# Substitutions in a minibinder against homoserine dehydrogenase

Target, homoserine dehydrogenase from Bacteroidota: MFSGSLSYLFNNFSENQSLFSEVLLKARELGYTEPDPREDLDGMDVARKLLILAREIGLESEMDDVEIQNLIPEALQNEDDFDSFLQHKEELDIHYKKLKSSLKENEVLRYIGDLDVEKHQLNVKLIKVDKNSPLGGIKNADSIFEIYTSGYGDHPLIIQGAGAGAEVTARGVYTDILKIGNQL

Starting binder: EEFTISIDDDDDDDDDELIEKLAIAVVDYYLDDDNDSQPVIYEFNLSSDALFRFVVPVLKRFGGRVRFII

A model of the two together, with the target as the first chain:
């Protein structure tokens, strides 16, 4: 799984008039997906990362504990190869067009990992979010974490990573940078 | 409020210690009374693995829930 493939897919699908198959094939052409993009759509990469996170914080979780929403419609999950899968692209596109038509004006689709420590719930799911929310506002192939703790009430701590790149970018209010830097 | 912290390219124990110190510093800042009514947004130019490791100390210390895209 190439990093950011699902972020690219849903950023472009949700905000454009493109068909899902068109965005998927473009992502493949640009090298964001595996050569067989179905490997990016079954949710297993997100599920493995979610399971690693759960285990690192001390939960006794197994892969069977992860509820995974497969992005491939059930009728299309048993195709022999990607070429056979693409013969059914109209059915794929109908599925996602129906889902997109169910969005409110401000909503976009995002595919997320969701770990609730207290309830011991691990979910990989496609959700509708406000396009102006932190999850909805993510661009390109950026990563984002929304962290809810009992110490901060209902407001999450939002942490975003810039996409790929070797350069470190200096951004922020100068005073905040000095405070954090001095503590490290 | 945004800030960027440079992380050395060296892949050794210093990187893990730096990530943990960063996580603690951000949590201390996050729990400041000034942030009670709005989402606190931090932007880091860290790899996805480093961001992932950032979340571990926070959830171990405070519990809760995380939603993510990577």
């Amino acid at each position: 799984m190439f990093s950011g493939s699902l972020s690219y897919l849903f950023n472009n699908f949700s905000e454009n008039q493109s068909l899902f198959s068109e965005v998927l094939l473009k992502a493949r052409e640009l090298g964001y997906t595996e050569p067989d993009p179905r490997e990016d759509l079954d949710g297993m990469d997100v599920a493995r990362k979610l399971l690693i996170l759960a285990r690192e914080i001390g939960l006794e979780s197994e892969m069977d504990d992860v509820e995974i929403q497969n992005l491939i419609p059930e009728a299309l999950q048993n195709e022999d190869d990607f070429d056979s899968f693409l013969q059914h692209k109209e059915e794929l596109d109908i599925h996602y067009k129906k889902l997109k038509s169910s969005l409110k004006e401000n909503e976009v689709l995002r595919y997320i990992g969701d770990l609730d420590v207290e309830k011991h719930q691990l979910n990989v799911k496609l959700i509708k979010v406000d396009k102006n929310s932190p999850l909805g506002g993510i661009k390109n192939a950026d990563s984002i974490f929304e962290i809810y703790t009992s110490g901060y009430g209902d407001h999450p701590l939002i942490i975003q990573g810039a996409g790929a790149g070797a350069e470190v970018t200096a951004r922020g209010v100068y005073t905040d940078i000095l405070k954090i830097g001095n503590q490290l | 409020e945004e800030f960027t912290i440079s992380i050395d390219d060296d892949d050794d124990d210093d990187d893990d210690e730096l990530i943990e110190k960063l996580a603690i510093a951000v949590v201390d800042y996050y729990l400041d009374d000034d942030n009670d009514s709005q989402p606190v947004i931090y932007e880091f130019n860290l790899s996805s693995d480093a961001l992932f490791r950032f979340v571990v100390p926070v959830l171990k210390r405070f519990g809760g829930r995380v939603r993510f895209i990577i």

All structures and binding changes here were computed with a prediction model, and none was measured in the lab.

## The binder's second helix and neighboring strands

E43Q+L59F was predicted to bind better than the start and became the current lead. L59 had touched target I57, while the larger F59 also reached target L53 and L115. Q43 formed a hydrogen bond to target Q160, which E43 had only grazed. Either the fuller hydrophobic packing or the new bond could have helped.

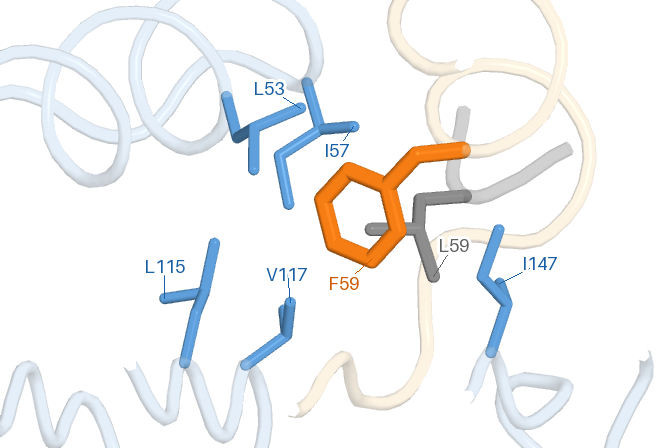
L59F, with the old side chain in gray, the new in orange, and target residues including L53, I57 and L115 in blue. Throughout, dashed lines are the polar contacts of just the one model drawn; some don't hold up in repeat predictions, and the text doesn't count them.

V56A+V58T ranked worse than the current lead. The valines had rested against target E56 and I159, respectively. A56 only skimmed the surface and the more polar T58 held no stable contact, suggesting that the helix had lost useful packing.

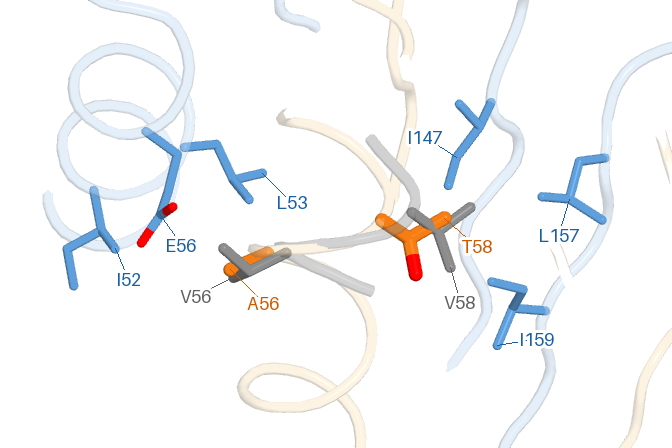
V56A+V58T near target L53, E56 and I159.

Computed binding also went down with D8S+L51Y. L51 had lain against target S143, F145, I159 and Q160. Tyrosine hydrogen-bonded to the target G161 backbone but gave up I159 and Q160, possibly a poor trade. In the binder's loop, S8 merely brushed target A166.

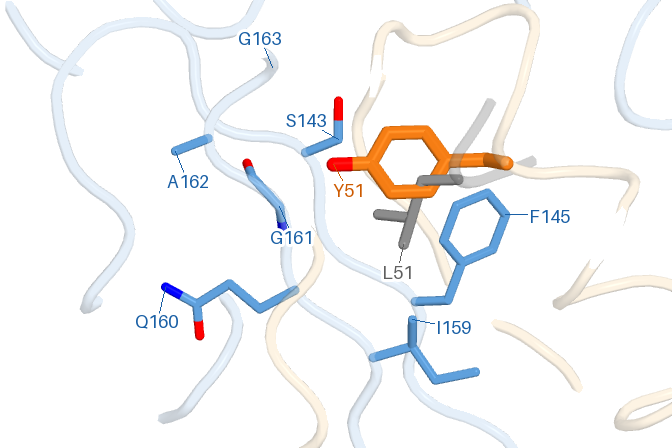
L51Y with target S143, F145, I159 and G161.

D32L+V66N was far inferior by the score. Binder position 32 stayed out of contact. V66 had packed against target L115 and paired with its backbone, whereas N66 bonded to the backbones of target V117 and S150 in a shifted pose. A polar amide may have been unable to hold the strand at this hydrophobic site.

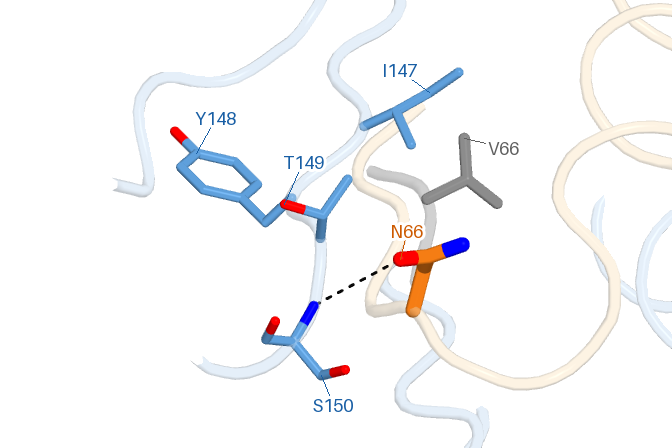
V66N near target T149 and S150, with the old binder laid onto the new pose.

L18P+L51F ranked far worse. F51 kept leucine's partners and added target G161, and P18 gained target L184, so these contacts did not explain the drop. Proline may have strained the first helix, or the rigid ring may have fitted poorly.

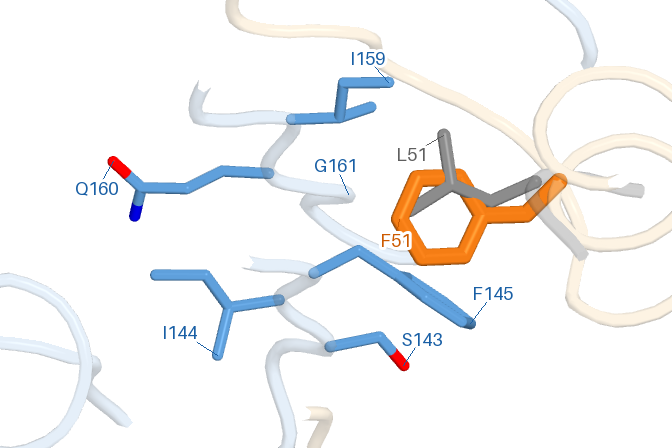
L51F among target S143, F145, I159 and Q160.

## The binder's first strand and its surroundings

With D32M+I41Y+N45F+V55L, computed binding fell sharply. Y41 exchanged target Q160 for P134, F45 met target A164, and M32 stayed clear. L55 kept target F145 but traded I159 for L53 and I147. Binder L51 also lost target I159, so the added bulk may have disturbed neighboring packing.

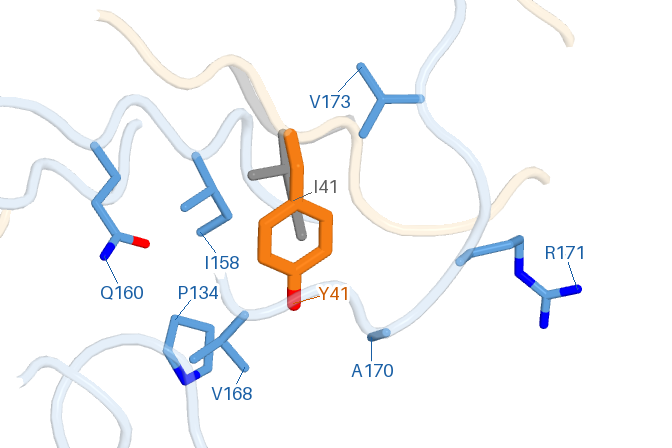
I41Y beside target P134, I158 and Q160.

D34A+Y42F+N45P+F62G was superior by the score and became the current lead. F42 retained tyrosine's backbone pairing and contact with target L157, and added target I177 and I180, plausibly because a ring without a hydroxyl suited that nonpolar patch. P45 settled against target V168, A34 made no lasting contact, and G62 gave up the old ring's packing. No substitution's share of the gain was isolated.

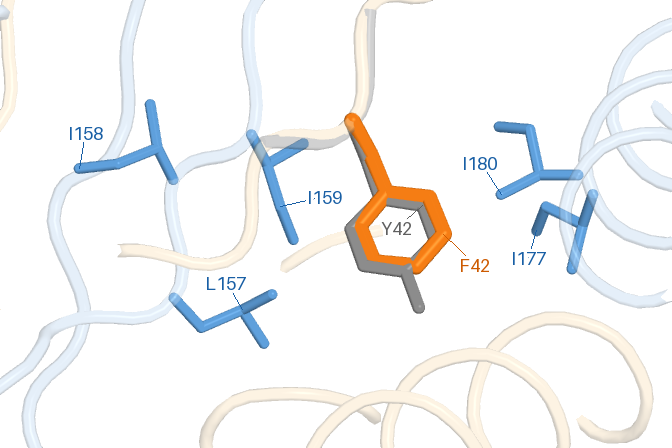
Y42F with target L157, I177 and I180.

Against this new lead, V26L+F42L was predicted to bind worse. L42 preserved the backbone bonds but no longer reached target I177 or I180, consistent with a need for the ring's reach. L26 also exchanged target L157 and I177 for I180, which may have contributed.

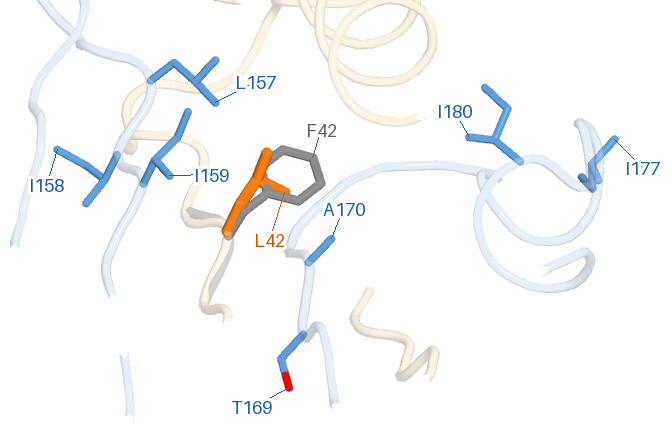
F42L with target L157, I177 and I180.

V40M+L51S ranked far worse. The mutant could not be placed reliably on the target, leaving no new contacts to interpret. Serine probably removed much of leucine's packing around target F145 and I159, while methionine replaced a strand-favoring valine beside target L157.

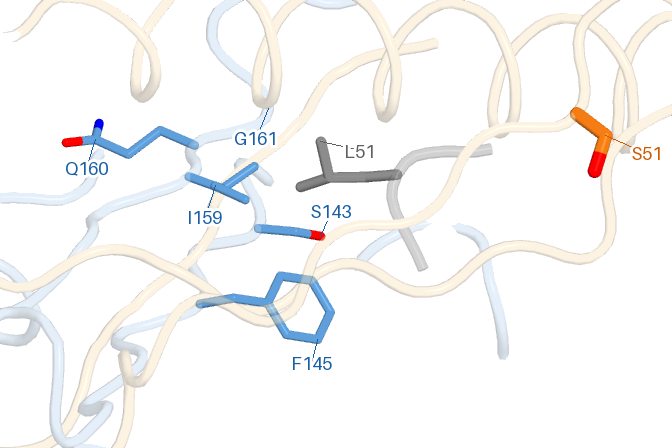
L51S near target F145 and I159, with the mutant laid onto the earlier design's pose.

Computed binding dropped steeply for E2D+Y30I+I41W+F44N. F44 had covered target I159, V173 and I177, but N44 kept only backbone pairing with target Q160. I30 retained just target L157 among tyrosine's partners, W41 added target P134, and D2 grazed target R171. Lost aromatic packing at binder positions 30 and 44 was a plausible cause.

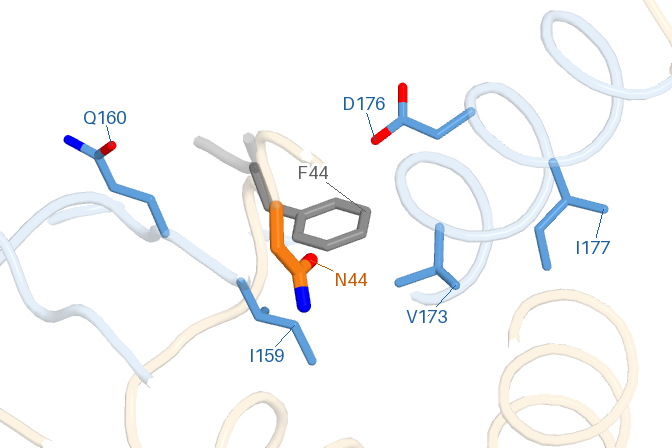
F44N with target I159, Q160, V173 and I177.

## Both binder strands and the flanking helices

D15K+V40E+V55Y+R67K was predicted to bind far worse, and its placement was uncertain. R67 had formed a salt bridge with target E146 and lain across target I112, D114 and L135, a fit that lysine might not reproduce despite its charge. A carboxylate beside target L157, or tyrosine crowding target F145 and I159, could equally have been responsible. Binder D15 had been peripheral.

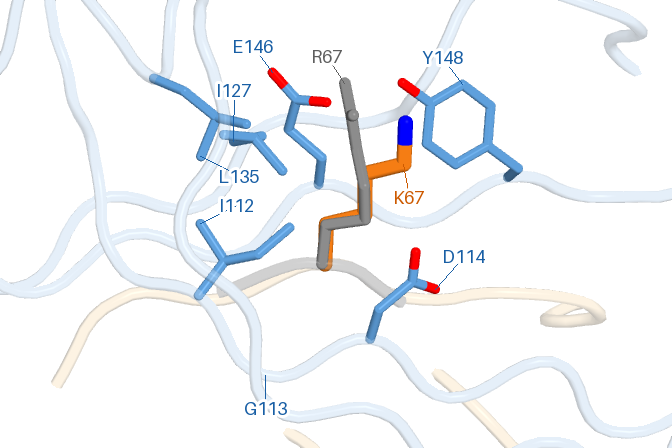
R67K near target I112, D114, L135 and E146.

F3K+Y30V was inferior by the score. Neither residue at binder position 3 engaged the target steadily. V30 kept target Y152 and L157 but lost T149 and P156, suggesting that valine was too short to span this surface.

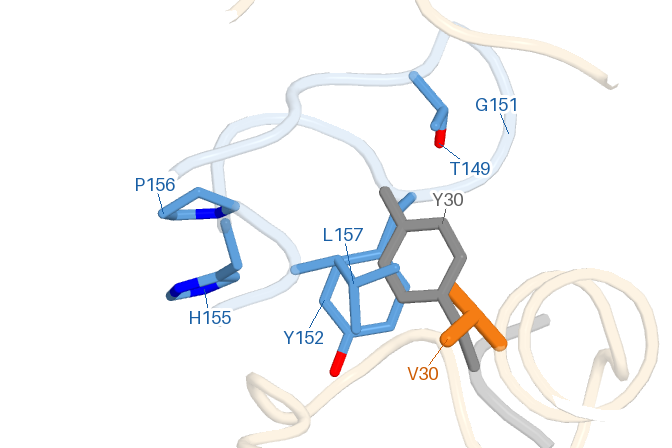
Y30V with target T149, Y152, P156 and L157.

S48A+L51I also ranked worse. A48 touched target S3 but lacked the hydroxyl that had bonded to target S143. I51 held target I159 and Q160 while losing S143, F145 and G161. The missing bond, isoleucine's different branching, or both may have mattered.

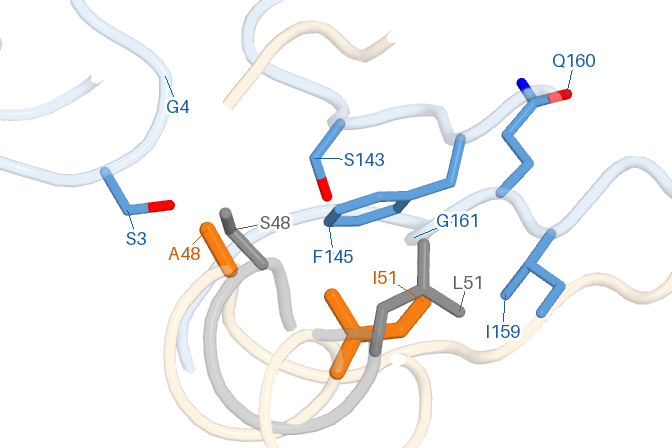
S48A+L51I near target S3, S143, F145 and I159.

F44V+S48E lowered computed binding. V44 still touched target I159 but fell short of V173 and I177 and lost backbone pairing with A162. E48 rested against target S3 without serine's bond to S143. Hydrophobicity alone may not have sufficed at binder position 44, though the two effects were not separated.

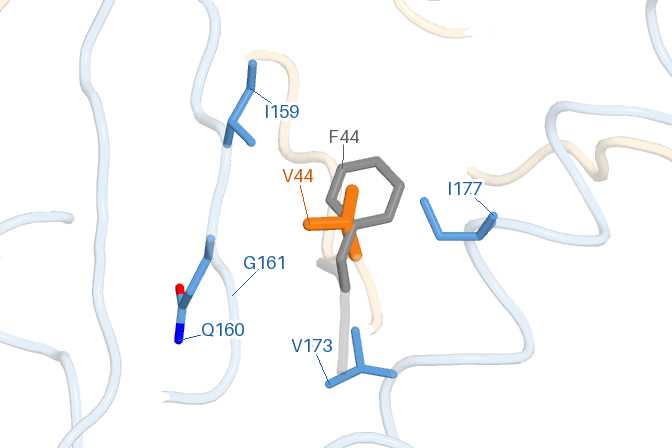
F44V with target I159, V173 and I177.

E1L+I41K ranked about the same as the current lead and was not carried forward. K41 kept isoleucine's contact with target I158, probably through its aliphatic stem, and added a hydrogen bond to target Q160 with no evident net benefit. Binder position 1 remained unengaged.

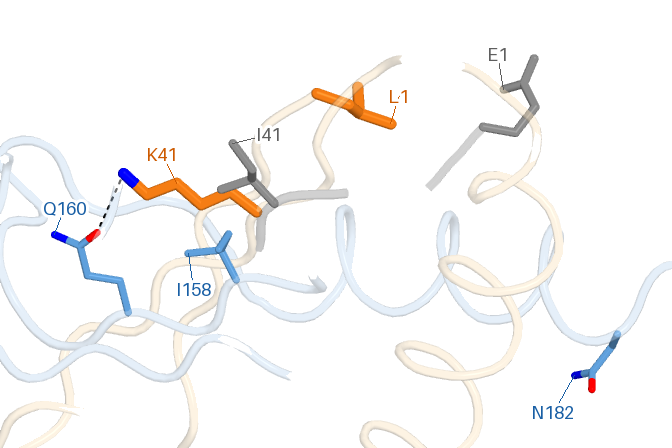
E1L+I41K with target I158, Q160 and N182.

Computed binding went up with G64K+I70S, which became the current lead. K64 preserved glycine's backbone bonds to target V117 and Y148 and added packing against T149. S70 gave up isoleucine's contacts with target S7 and V46 but hydrogen-bonded to K49. Binder S48 also gained a bond to target S3. Either end of the second strand could have supplied the improvement.

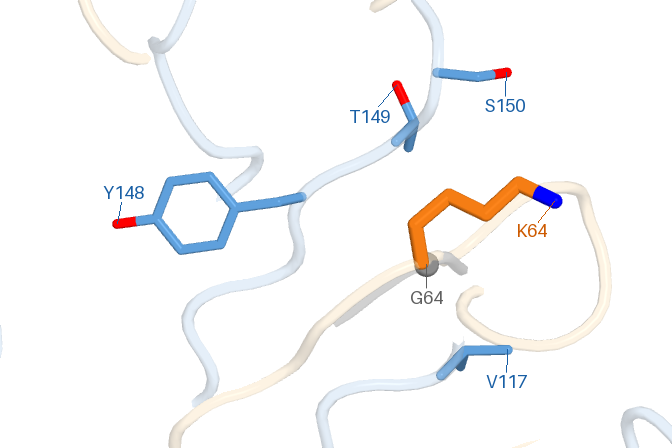
G64K beside target V117, Y148 and T149.

## The whole interface

The best design combined E43Q+L59F, D34A+Y42F+N45P+F62G and G64K+I70S. It was predicted to bind far better than the start, with a confidently modelled interface.

Final binder: EEFTISIDDDDDDDDDELIEKLAIAVVDYYLDDANDSQPVIFQFPLSSDALFRFVVPVFKRGGKRVRFIS

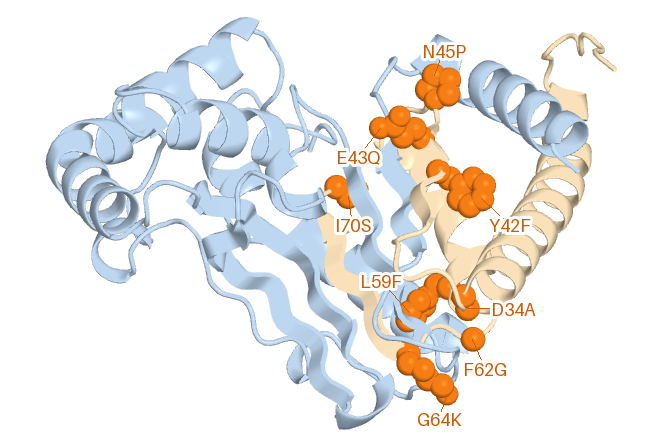
The final complex, with the target in pale blue, the binder in pale orange, and side chains that differ from the start as orange spheres.

The predictions favored a binder that paired its strands with the target's backbone: binder residues 40–44 along target P156–A162, and binder residues 64–69 between target G113–V117 and I144–Y148. Around this frame they favored phenylalanine at binder positions 42 and 44 near target L157, I159 and I180, and at 59 against target L53, I57 and L115. The best design also kept a broad ring at Y30, leucine at 51, compact valines at 40, 55, 56, 58 and 66, and R67 opposite target E146. Small hydroxyl groups at binder positions 48 and 70 supplied hydrogen bonds, and lysine fitted at 64.

The predictions disfavored mutants that removed the rings at binder positions 30, 42 or 44, replaced S48 or L51, enlarged V40 or V55, or made V58 or V66 polar. Every mutant carried more than one substitution, so these preferences for individual positions remained inferences.